# Reading a Helix Against a Target: Edits to an Rrf2 Family Binder

The surface at stake combines a helical face with a neighbouring loop. The helices offer lysines, an arginine, glutamines and two tyrosines; the loop adds a glutamate, an isoleucine and a serine. It is therefore largely positive, with one acidic spot and some greasy patches. It belongs to an Rrf2 family protein from Bacillota, a family best known for transcription regulators. The binder is a small protein of 91 residues.

The structures and binding outcomes here are all computed; however plausible, none has been measured.

Target sequence: MKLSTKGRYGLRALIDLAQNSTEEPVSITSIAERQEISERYLEQLMSKLKKSGIVKSIRGAAGGYILARPMEEISVGDILRALEGSLDPVDCPGLLEEGCKSADSCVTKYVWKRINDSINRTVDEIRLDQLVKGGLEDGKIDIS

Starting binder sequence: LAELEKQLMFAEQDLEAAPMREESADEEYDEGMEAAARGEAPEGFTIAGYRRYLRRNRARIKRTAKVRKRRLRRRIRRLRRLVRRERRRQQ

Modelled complex:
Amino acid sequence: MKLSTKGRYGLRALIDLAQNSTEEPVSITSIAERQEISERYLEQLMSKLKKSGIVKSIRGAAGGYILARPMEEISVGDILRALEGSLDPVDCPGLLEEGCKSADSCVTKYVWKRINDSINRTVDEIRLDQLVKGGLEDGKIDIS
Amino acid sequence: LAELEKQLMFAEQDLEAAPMREESADEEYDEGMEAAARGEAPEGFTIAGYRRYLRRNRARIKRTAKVRKRRLRRRIRRLRRLVRRERRRQQ
Repeated sequence: MKLSTKGRYGLRALIDLAQNSTEEPVSITSIAERQEISERYLEQLMSKLKKSGIVKSIRGAAGGYILARPMEEISVGDILRALEGSLDPVDCPGLLEEGCKSADSCVTKYVWKRINDSINRTVDEIRLDQLVKGGLEDGKIDIS
Repeated sequence: LAELEKQLMFAEQDLEAAPMREESADEEYDEGMEAAARGEAPEGFTIAGYRRYLRRNRARIKRTAKVRKRRLRRRIRRLRRLVRRERRRQQ
């Protein structure tokens, strides 16, 4: 599994966007300043999120970014896959394909598949609105 | 020391952004070439003009990224030396 700084900073950036989203787009500069992320790096993260349909860019002097879908419809899994491409625990070409020559030689593939499925299930259950509002009733989400 | 460490972090992020921009440029190129093969081009382009734009734009982006990466690697090396020196001084 390769959860890079892209995932960490991208998630922080999107939470910031959602928190500061009103009727006006949120600028790259403001997110970068609040989150202490390089503007150039943030531009690349937002580009990946835009390509995945999570955010939209608004042109012009008052431009910036807005969410492309309601925050209740955006999962952490959606965000991380947009930024990382995949949440696979290892670089195994056969994880999603029949790449192994023998089922016995690929028995560890089931271990990685189970880990991968658990990771995806976990991150797909967490919605952006929950992170923005601090919204779990029991208060157990700690995003530190 | 904290200011030096922040500058280093930002420089490392900028260095990582360059290959991400190159990736995006490759994707834009591939998508545009596929569209051109279908006879599709943005308003104001002939098909041949669009293919030429795609090649030139991709090349420009990659050249810019290469120059930026070289500059950033030098800056990062300098910042790493300064951070190590300052850490030893504060010990």

The binder's first helix does most of the work. Its Lys6 forms a salt bridge with target Glu36, and Phe10 rests against Glu36 and Ile37. The Gln13 side chain hydrogen-bonds to the backbone of Ser38, while Asp14 hydrogen-bonds to Ser38 too. Glu16 and Ala17 lie against Tyr41, and Met20 spans Lys6, Tyr41, Gln44 and Lys48. Arg21 hydrogen-bonds to Gln44 through its own backbone. Further along, Glu23 pairs with Lys48, and Glu27 and Glu31 with Lys51. From the second helix, Arg68 lies against target Arg40 despite their like charges.

Each trial below is compared with the working design, the best so far.

## Gln13 to Phe, Glu16 to Ile, Arg21 to Asn

Claim: the variant with Gln13 to Phe, Glu16 to Ile and Arg21 to Asn binds the target about as well as the working design. True or false?

False; the variant is predicted to bind far worse, and the working design stands. All three residues sit on the first helix, touching Ser38, Tyr41 and Gln44. The model gives no trustworthy placement for the variant, so its new contacts cannot be read. One plausible factor is that Phe13 has no polar group to replace Gln13's hydrogen bond, but the three edits are not separated.

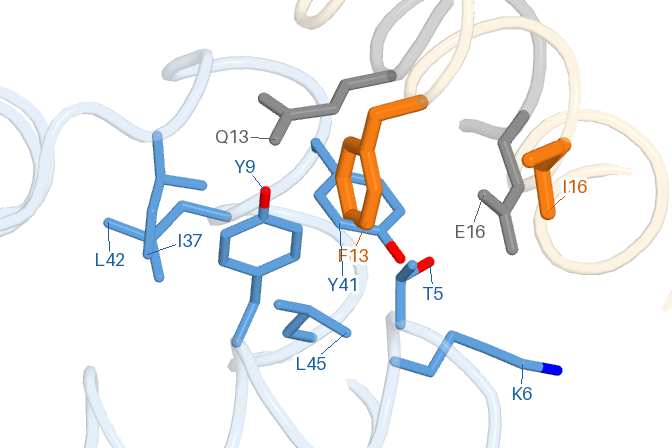
Gln13 to Phe and Glu16 to Ile, laid onto the earlier design's pose, with old side chains gray, new ones orange and target residues blue, including Tyr9, Ile37 and Tyr41. These views use one predicted model apiece and draw its polar contacts as dashes; only those that persist from model to model count as bonds in the text.

## Lys6 to Arg, Ala17 to Glu, Arg68 to Asn

Might the variant with Lys6 to Arg, Ala17 to Glu and Arg68 to Asn be expected to bind the target more poorly?

Yes, much poorer binding is predicted, and none of the edits is kept. Lys6 pairs with Glu36, Ala17 nestles against Arg40 and Tyr41, and Arg68 reaches Arg40 from the second helix. The variant's pose is too uncertain to show what replaces these contacts. Arg6 keeps the positive charge, so charge alone does not explain a problem there. Glu17 is much larger than alanine and may crowd a close contact.

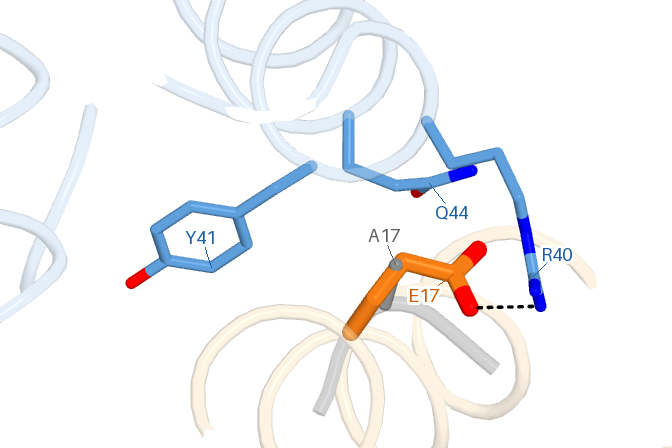
Ala17 to Glu, with target residues Arg40, Tyr41 and Gln44.

## Asp14 to Thr, Arg68 to Met

I'm sorry to bother you, but could you say whether Asp14 to Thr together with Arg68 to Met is a favourable change for binding the target?

No, it is predicted to be unfavourable, by a plain margin, so the working design is unchanged. Thr14 keeps the hydrogen bond to Ser38 that Asp14 makes, and also rests against Arg40. Met68, however, only grazes Arg40, where Arg68 lies against it. That thinner contact may be part of the cost, though the two edits arrive together.

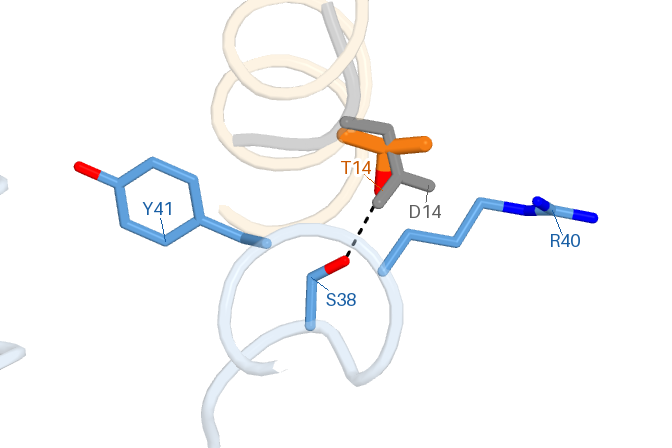
Asp14 to Thr, with target residues Ser38, Arg40 and Tyr41.

## Phe10 to Tyr, Asp14 to Ser, Arg68 to Ile

Would you expect Phe10 to Tyr, Asp14 to Ser and Arg68 to Ile to destabilise the binder–target complex?

Yes, the complex is predicted to be strongly destabilised, and the edits are dropped. Tyr10 still rests against Glu36 but loses Ile37, which Phe10 also covers. Ser14 retains the hydrogen bond to Ser38, and Ile68 has only a faint contact with Arg40. Tyrosine's added polarity may suit greasy Ile37 less well, but the trial does not isolate that effect.

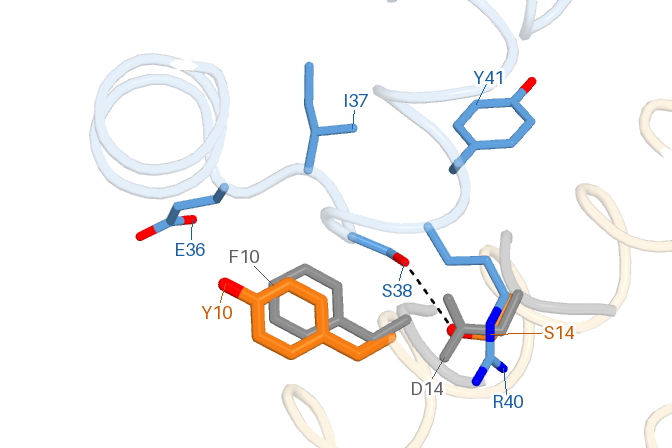
Phe10 to Tyr and Asp14 to Ser, with target residues Glu36, Ile37, Ser38, Arg40 and Tyr41.

## Met9 to Arg, Ala65 to Leu

True or false: Met9 to Arg with Ala65 to Leu strengthens binding to the target.

True, binding is predicted to improve by a plain margin, and both edits join the working design. On the first helix, Met9 makes only slight contact with Tyr9 and Glu36 of the target. Arg9 forms a salt bridge with Glu36, while binder Lys6 gives up its own bridge to that residue. Position 65, on the second helix, has no steady target contact before or after. The new attraction between opposite charges is a likely contributor, but the share due to Leu65 is unknown.

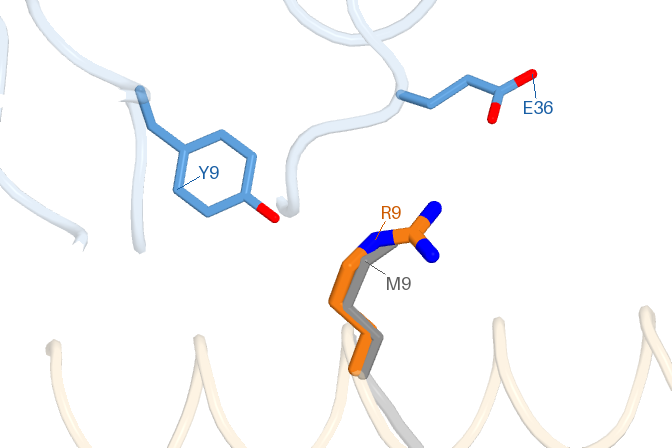
Met9 to Arg, with target residues Tyr9 and Glu36.

## Gln13 to Phe, Glu23 to Gln

Can the variant with Gln13 to Phe and Glu23 to Gln out-bind the working design?

No, it is predicted to fall far short, and the working design stays put. Gln13 still hydrogen-bonds to the backbone of Ser38 and lies against Ser38 and Tyr41; Glu23 pairs with Lys48. No reliable pose emerges for the variant. Phe13 cannot supply the hydrogen bond, which may again matter, although Gln23 also removes a charge.

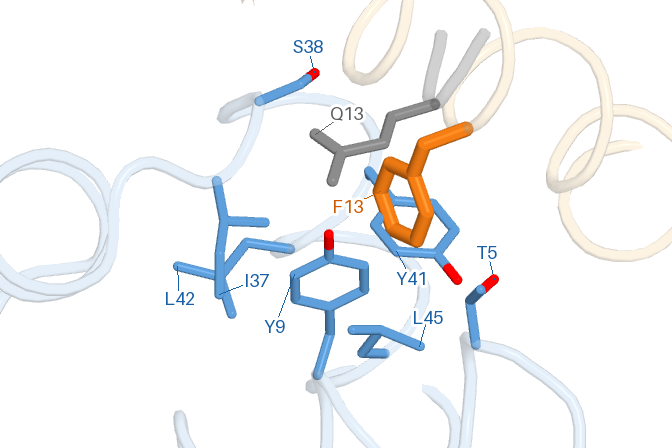
Gln13 to Phe, laid onto the earlier design's pose, with target residues including Tyr9, Ile37, Ser38 and Tyr41.

## Ala48 to Pro, Leu72 to Ala, Leu82 to Glu

Claim: the variant with Ala48 to Pro, Leu72 to Ala and Leu82 to Glu and the working design bind the target about equally. True or false?

True, the two are predicted to bind about equally, so the edits are not carried forward. All three positions are on the second helix, and none has a steady contact with the target in either version. Lys6 gains a contact with Glu36, without a visible benefit. The likeliest reading is that these edits leave the main interface largely alone.

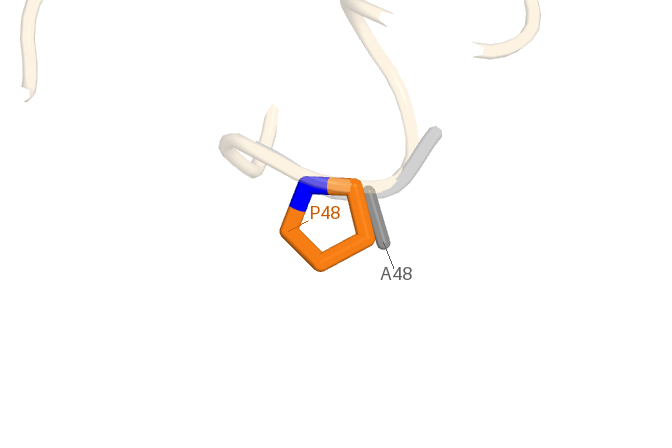
Ala48 to Pro, with no target residue close enough to be drawn.

## Gln13 to Met, Glu16 to Ile, Arg68 to Tyr

Might the variant with Gln13 to Met, Glu16 to Ile and Arg68 to Tyr be expected to bind the target more poorly?

Yes, far poorer binding is predicted, and the working design remains. Met13 touches Tyr9, Ile37, Ser38 and Tyr41, more residues than Gln13 does, but loses the hydrogen bond to Ser38's backbone. Ile16 keeps its contact with Tyr41 and loses Glu16's hydrogen bond to Thr5. Tyr68 still lies against Arg40 and adds a hydrogen bond to it, while Ala17 loses touch with Arg40. Extra greasy contact may not repay the lost polar bonds.

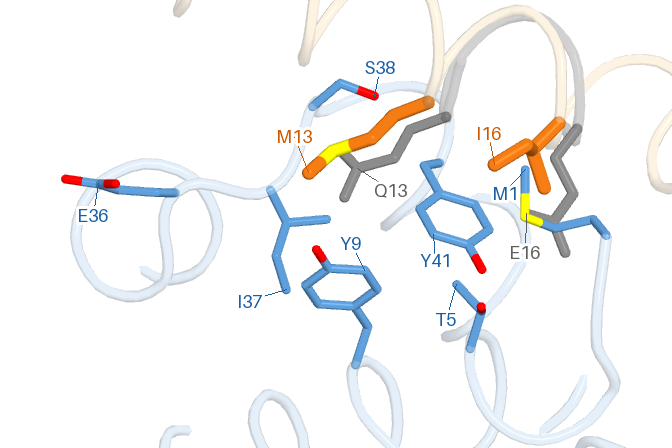
Gln13 to Met and Glu16 to Ile, with target residues including Thr5, Tyr9, Ile37, Ser38 and Tyr41.

## Gln13 to Met, Ala17 to Val, Glu31 to Tyr

I'm sorry to bother you, but could you say whether Gln13 to Met, Ala17 to Val and Glu31 to Tyr make a favourable change for binding the target?

No, the change is predicted to be strongly unfavourable, and it is set aside. Met13 again trades its hydrogen bond for broader contact, and Val17 adds Gln44 to alanine's contacts with Arg40 and Tyr41. Tyr31 has no steady contact, where Glu31 pairs with Lys51. Elsewhere, Met20 loses Leu45, Arg21 its backbone hydrogen bond to Gln44, and Glu23 its bridge to Lys48. Uncharged Tyr31 cannot replace the salt bridge, which may be one cost among several.

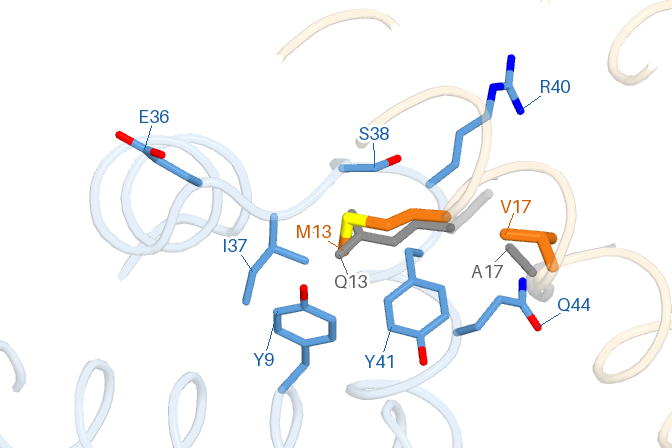
Gln13 to Met and Ala17 to Val, with target residues including Tyr9, Ile37, Ser38, Tyr41 and Gln44.

## Met20 to His, Glu27 to Gln, Arg68 to Trp

Would you expect Met20 to His, Glu27 to Gln and Arg68 to Trp to destabilise the binder–target complex?

Yes, strong destabilisation is predicted, and the working design is kept. Met20 lies across Lys6, Tyr41, Gln44, Leu45 and Lys48; Glu27 pairs with Lys51; Arg68 rests against Arg40. The variant has no dependable pose to compare with this. Gln27 lacks the negative charge that attracts Lys51, a possible factor that cannot be separated from the other two edits.

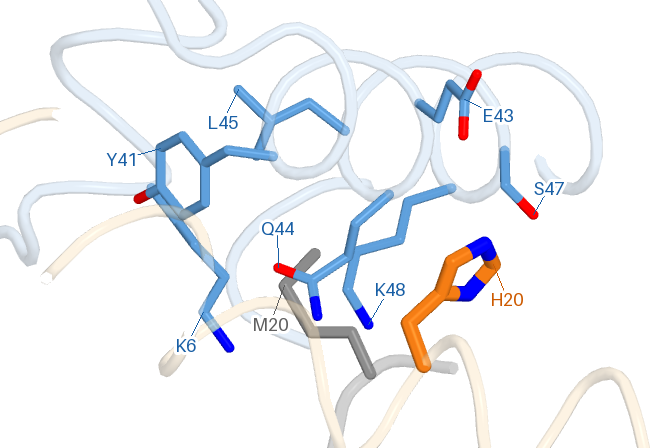
Met20 to His, with target residues including Lys6, Tyr41, Gln44, Leu45 and Lys48.

## Pro19 to Tyr, Tyr53 to Trp, Leu82 to Glu

True or false: Pro19 to Tyr, Tyr53 to Trp and Leu82 to Glu strengthen binding to the target.

True, binding is predicted to improve by a plain margin, and all three edits enter the working design. Yet position 19 on the first helix, and 53 and 82 on the second, have no steady target contact before or after. Meanwhile Glu16 loses its hydrogen bond to Thr5, and Glu23 its bridge to Lys48. The contacts do not explain the gain.

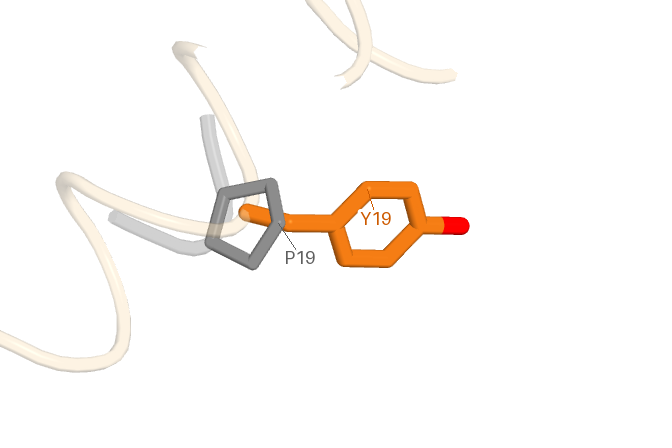
Pro19 to Tyr, with no target residue close enough to be drawn.

## Glu16 to Pro, Ala17 to Tyr, Glu23 to Tyr

Can the variant with Glu16 to Pro, Ala17 to Tyr and Glu23 to Tyr out-bind the working design?

No, it is predicted to fall far short, and nothing is carried forward. Glu16 lies against Tyr41, Ala17 against Arg40 and Tyr41, and Glu23 now has only a passing contact with Lys48. The variant's placement is too uncertain to interpret. Tyr17 is far bulkier than alanine, so crowding is a reasonable suspicion, with the other edits equally unresolved.

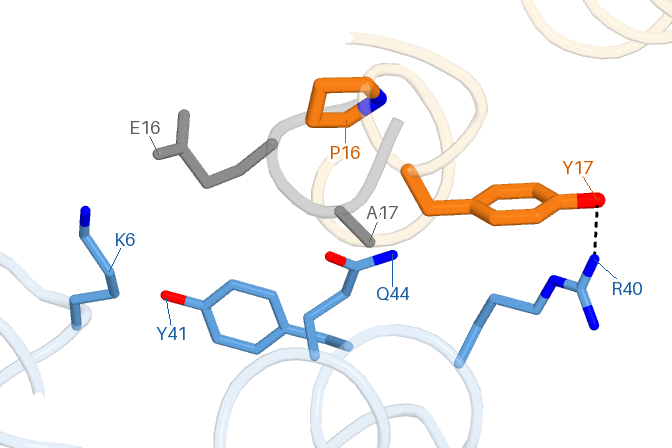
Glu16 to Pro and Ala17 to Tyr, with target residues Lys6, Arg40, Tyr41 and Gln44.

## Arg9 to Lys, Asp14 to Glu, Met20 to Leu

Claim: the variant with Arg9 to Lys, Asp14 to Glu and Met20 to Leu binds the target about as well as the working design. True or false?

False; the variant is predicted to bind worse, by a plain margin, and the working design holds. Lys9 keeps the hydrogen bond to Glu36's backbone but loses the salt bridge. Glu14 keeps its bond to Ser38 and gains a salt bridge with Arg40. Leu20 loses Lys48, Gln13 gains Ile37, and Arg68 drops its contact with Arg40. The losses may outweigh the new charge pair, but no single edit can be blamed.

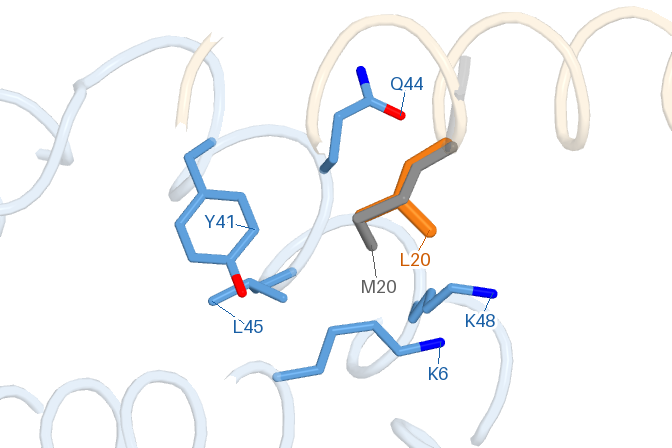
Met20 to Leu, with target residues Lys6, Tyr41, Gln44, Leu45 and Lys48.

## Asp14 to Arg, Glu31 to Met

Might the variant with Asp14 to Arg and Glu31 to Met be expected to bind the target more poorly?

Yes, much poorer binding is predicted, and the edits are left out. Asp14 hydrogen-bonds to Ser38, and Glu31 pairs with Lys51. With no trustworthy pose, the fate of either contact is unclear. Both edits strip negative charge from a helix facing a largely positive surface, which is a likely handicap.

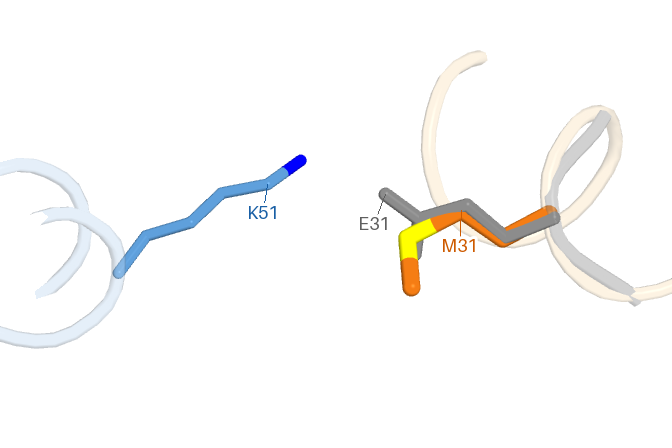
Glu31 to Met, laid onto the earlier design's pose, with target residue Lys51.

## Phe10 to Asn, Thr64 to Ile

I'm sorry to bother you, but could you say whether Phe10 to Asn with Thr64 to Ile is a favourable change for binding the target?

No, it is predicted to be unfavourable, by a plain margin, and the working design is unchanged. Phe10 covers Glu36, Ile37 and Ser38; Asn10 keeps only a faint touch on Ser38. Gln13 picks up Ile37, but Arg9 loses its hydrogen bond to Glu36's backbone. Position 64, on the second helix, has no steady target contact either way. Small, polar asparagine probably cannot replace phenylalanine's broad greasy contact.

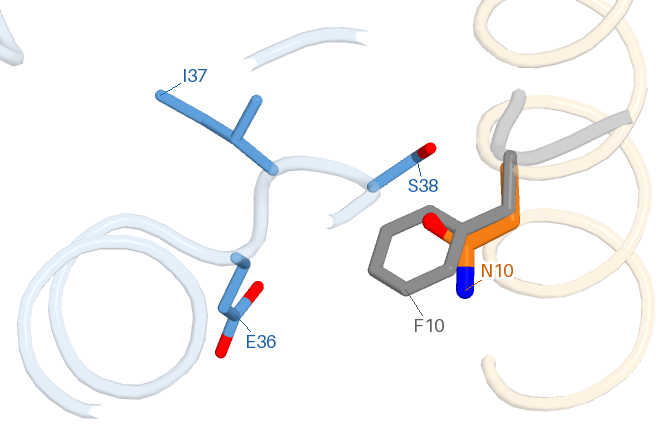
Phe10 to Asn, with target residues Glu36, Ile37 and Ser38.

## Gln13 to Arg, Glu23 to Lys, Glu27 to Gln

Would you expect Gln13 to Arg, Glu23 to Lys and Glu27 to Gln to destabilise the binder–target complex?

Yes, the complex is predicted to be strongly destabilised, and the edits go no further. Gln13 hydrogen-bonds to Ser38's backbone, Glu23 lightly meets Lys48, and Glu27 pairs with Lys51. The variant yields no dependable pose. Together the edits make the helix more positive against a lysine-rich surface, so repulsion is a plausible reason.

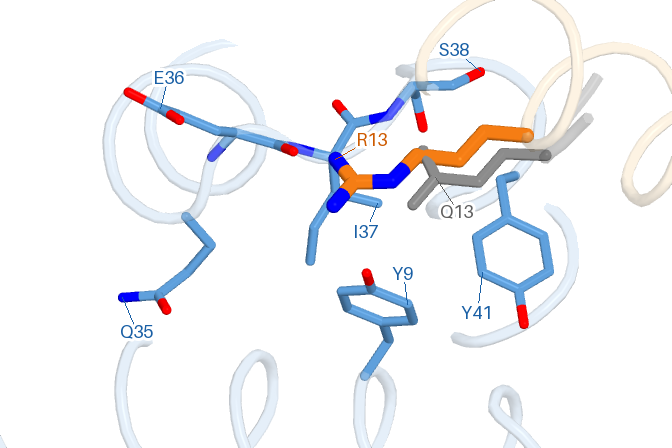
Gln13 to Arg, laid onto the earlier design's pose, with target residues including Tyr9, Glu36, Ile37, Ser38 and Tyr41.

## Asp14 to Gln, Arg21 to Phe, Glu31 to Gln

True or false: Asp14 to Gln, Arg21 to Phe and Glu31 to Gln strengthen binding to the target.

False; binding is predicted to get much weaker, and the working design stays as it is. Asp14 bonds to Ser38, Arg21 lies against Gln44 and hydrogen-bonds to it through its backbone, and Glu31 pairs with Lys51. The variant's pose is unreliable, so its contacts stay unknown. Two negative charges disappear, which may weaken attraction to the positive surface, while the part played by Phe21 is unclear.

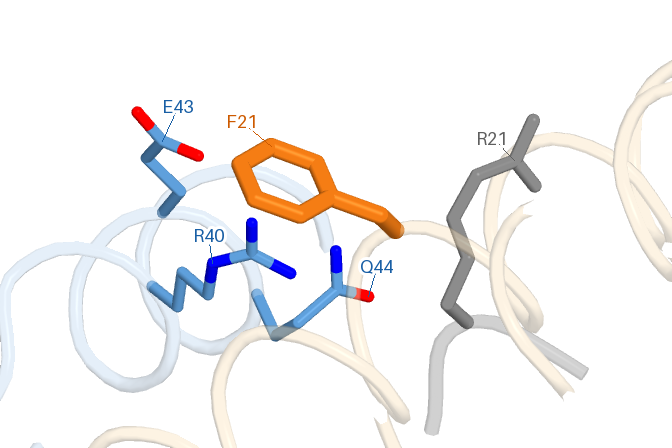
Arg21 to Phe, laid onto the earlier design's pose, with target residues Arg40, Glu43 and Gln44.

## The design that emerges

The best design overall carries Met9 to Arg, Pro19 to Tyr, Tyr53 to Trp, Ala65 to Leu and Leu82 to Glu. It is predicted to bind far better than the starting design, with a confidently modelled interface.

Final binder sequence: LAELEKQLRFAEQDLEAAYMREESADEEYDEGMEAAARGEAPEGFTIAGYRRWLRRNRARIKRTLKVRKRRLRRRIRRLRREVRRERRRQQ

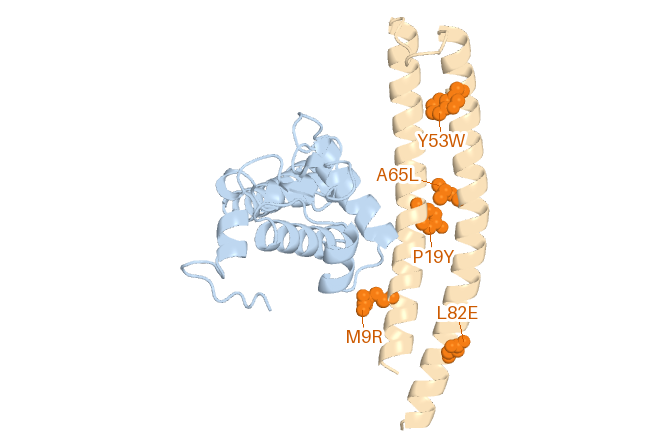
The whole final complex, with the target pale blue, the binder pale orange and the side chains that differ from the start shown as orange spheres.

## What this target wants from a binder

The predictions favor a first helix that matches the target's charges and keeps its polar contacts. Arg9 suits acidic Glu36, and a large, greasy aromatic suits position 10 beside Ile37. Gln13 looks valuable for its hydrogen bond to Ser38's backbone: Phe, Met and Arg all accompany large predicted losses. Asp14 is also best kept. Ser and Thr preserve its bond to Ser38, and Glu adds a salt bridge, yet every variant containing them ranks lower.

Position 17 favors small alanine, and position 20 favors methionine's long, greasy side chain across Tyr41 and Gln44. Acids at 27 and 31 suit Lys51. Glu16, Arg21 and Arg68 are safer left alone, though the reasons are less clear; Lys6 has just one replacement to judge by. Glu23 is less certain still, since its bridge to Lys48 disappears in a design predicted to bind better.

The things to avoid are lost negative charge opposite the lysines, bulk at 17, and greasy replacements for Gln13. These remain leanings, because every trial combines edits. Positions away from the target deserve attention too: changes there can be neutral or accompany a predicted gain that the contacts do not explain.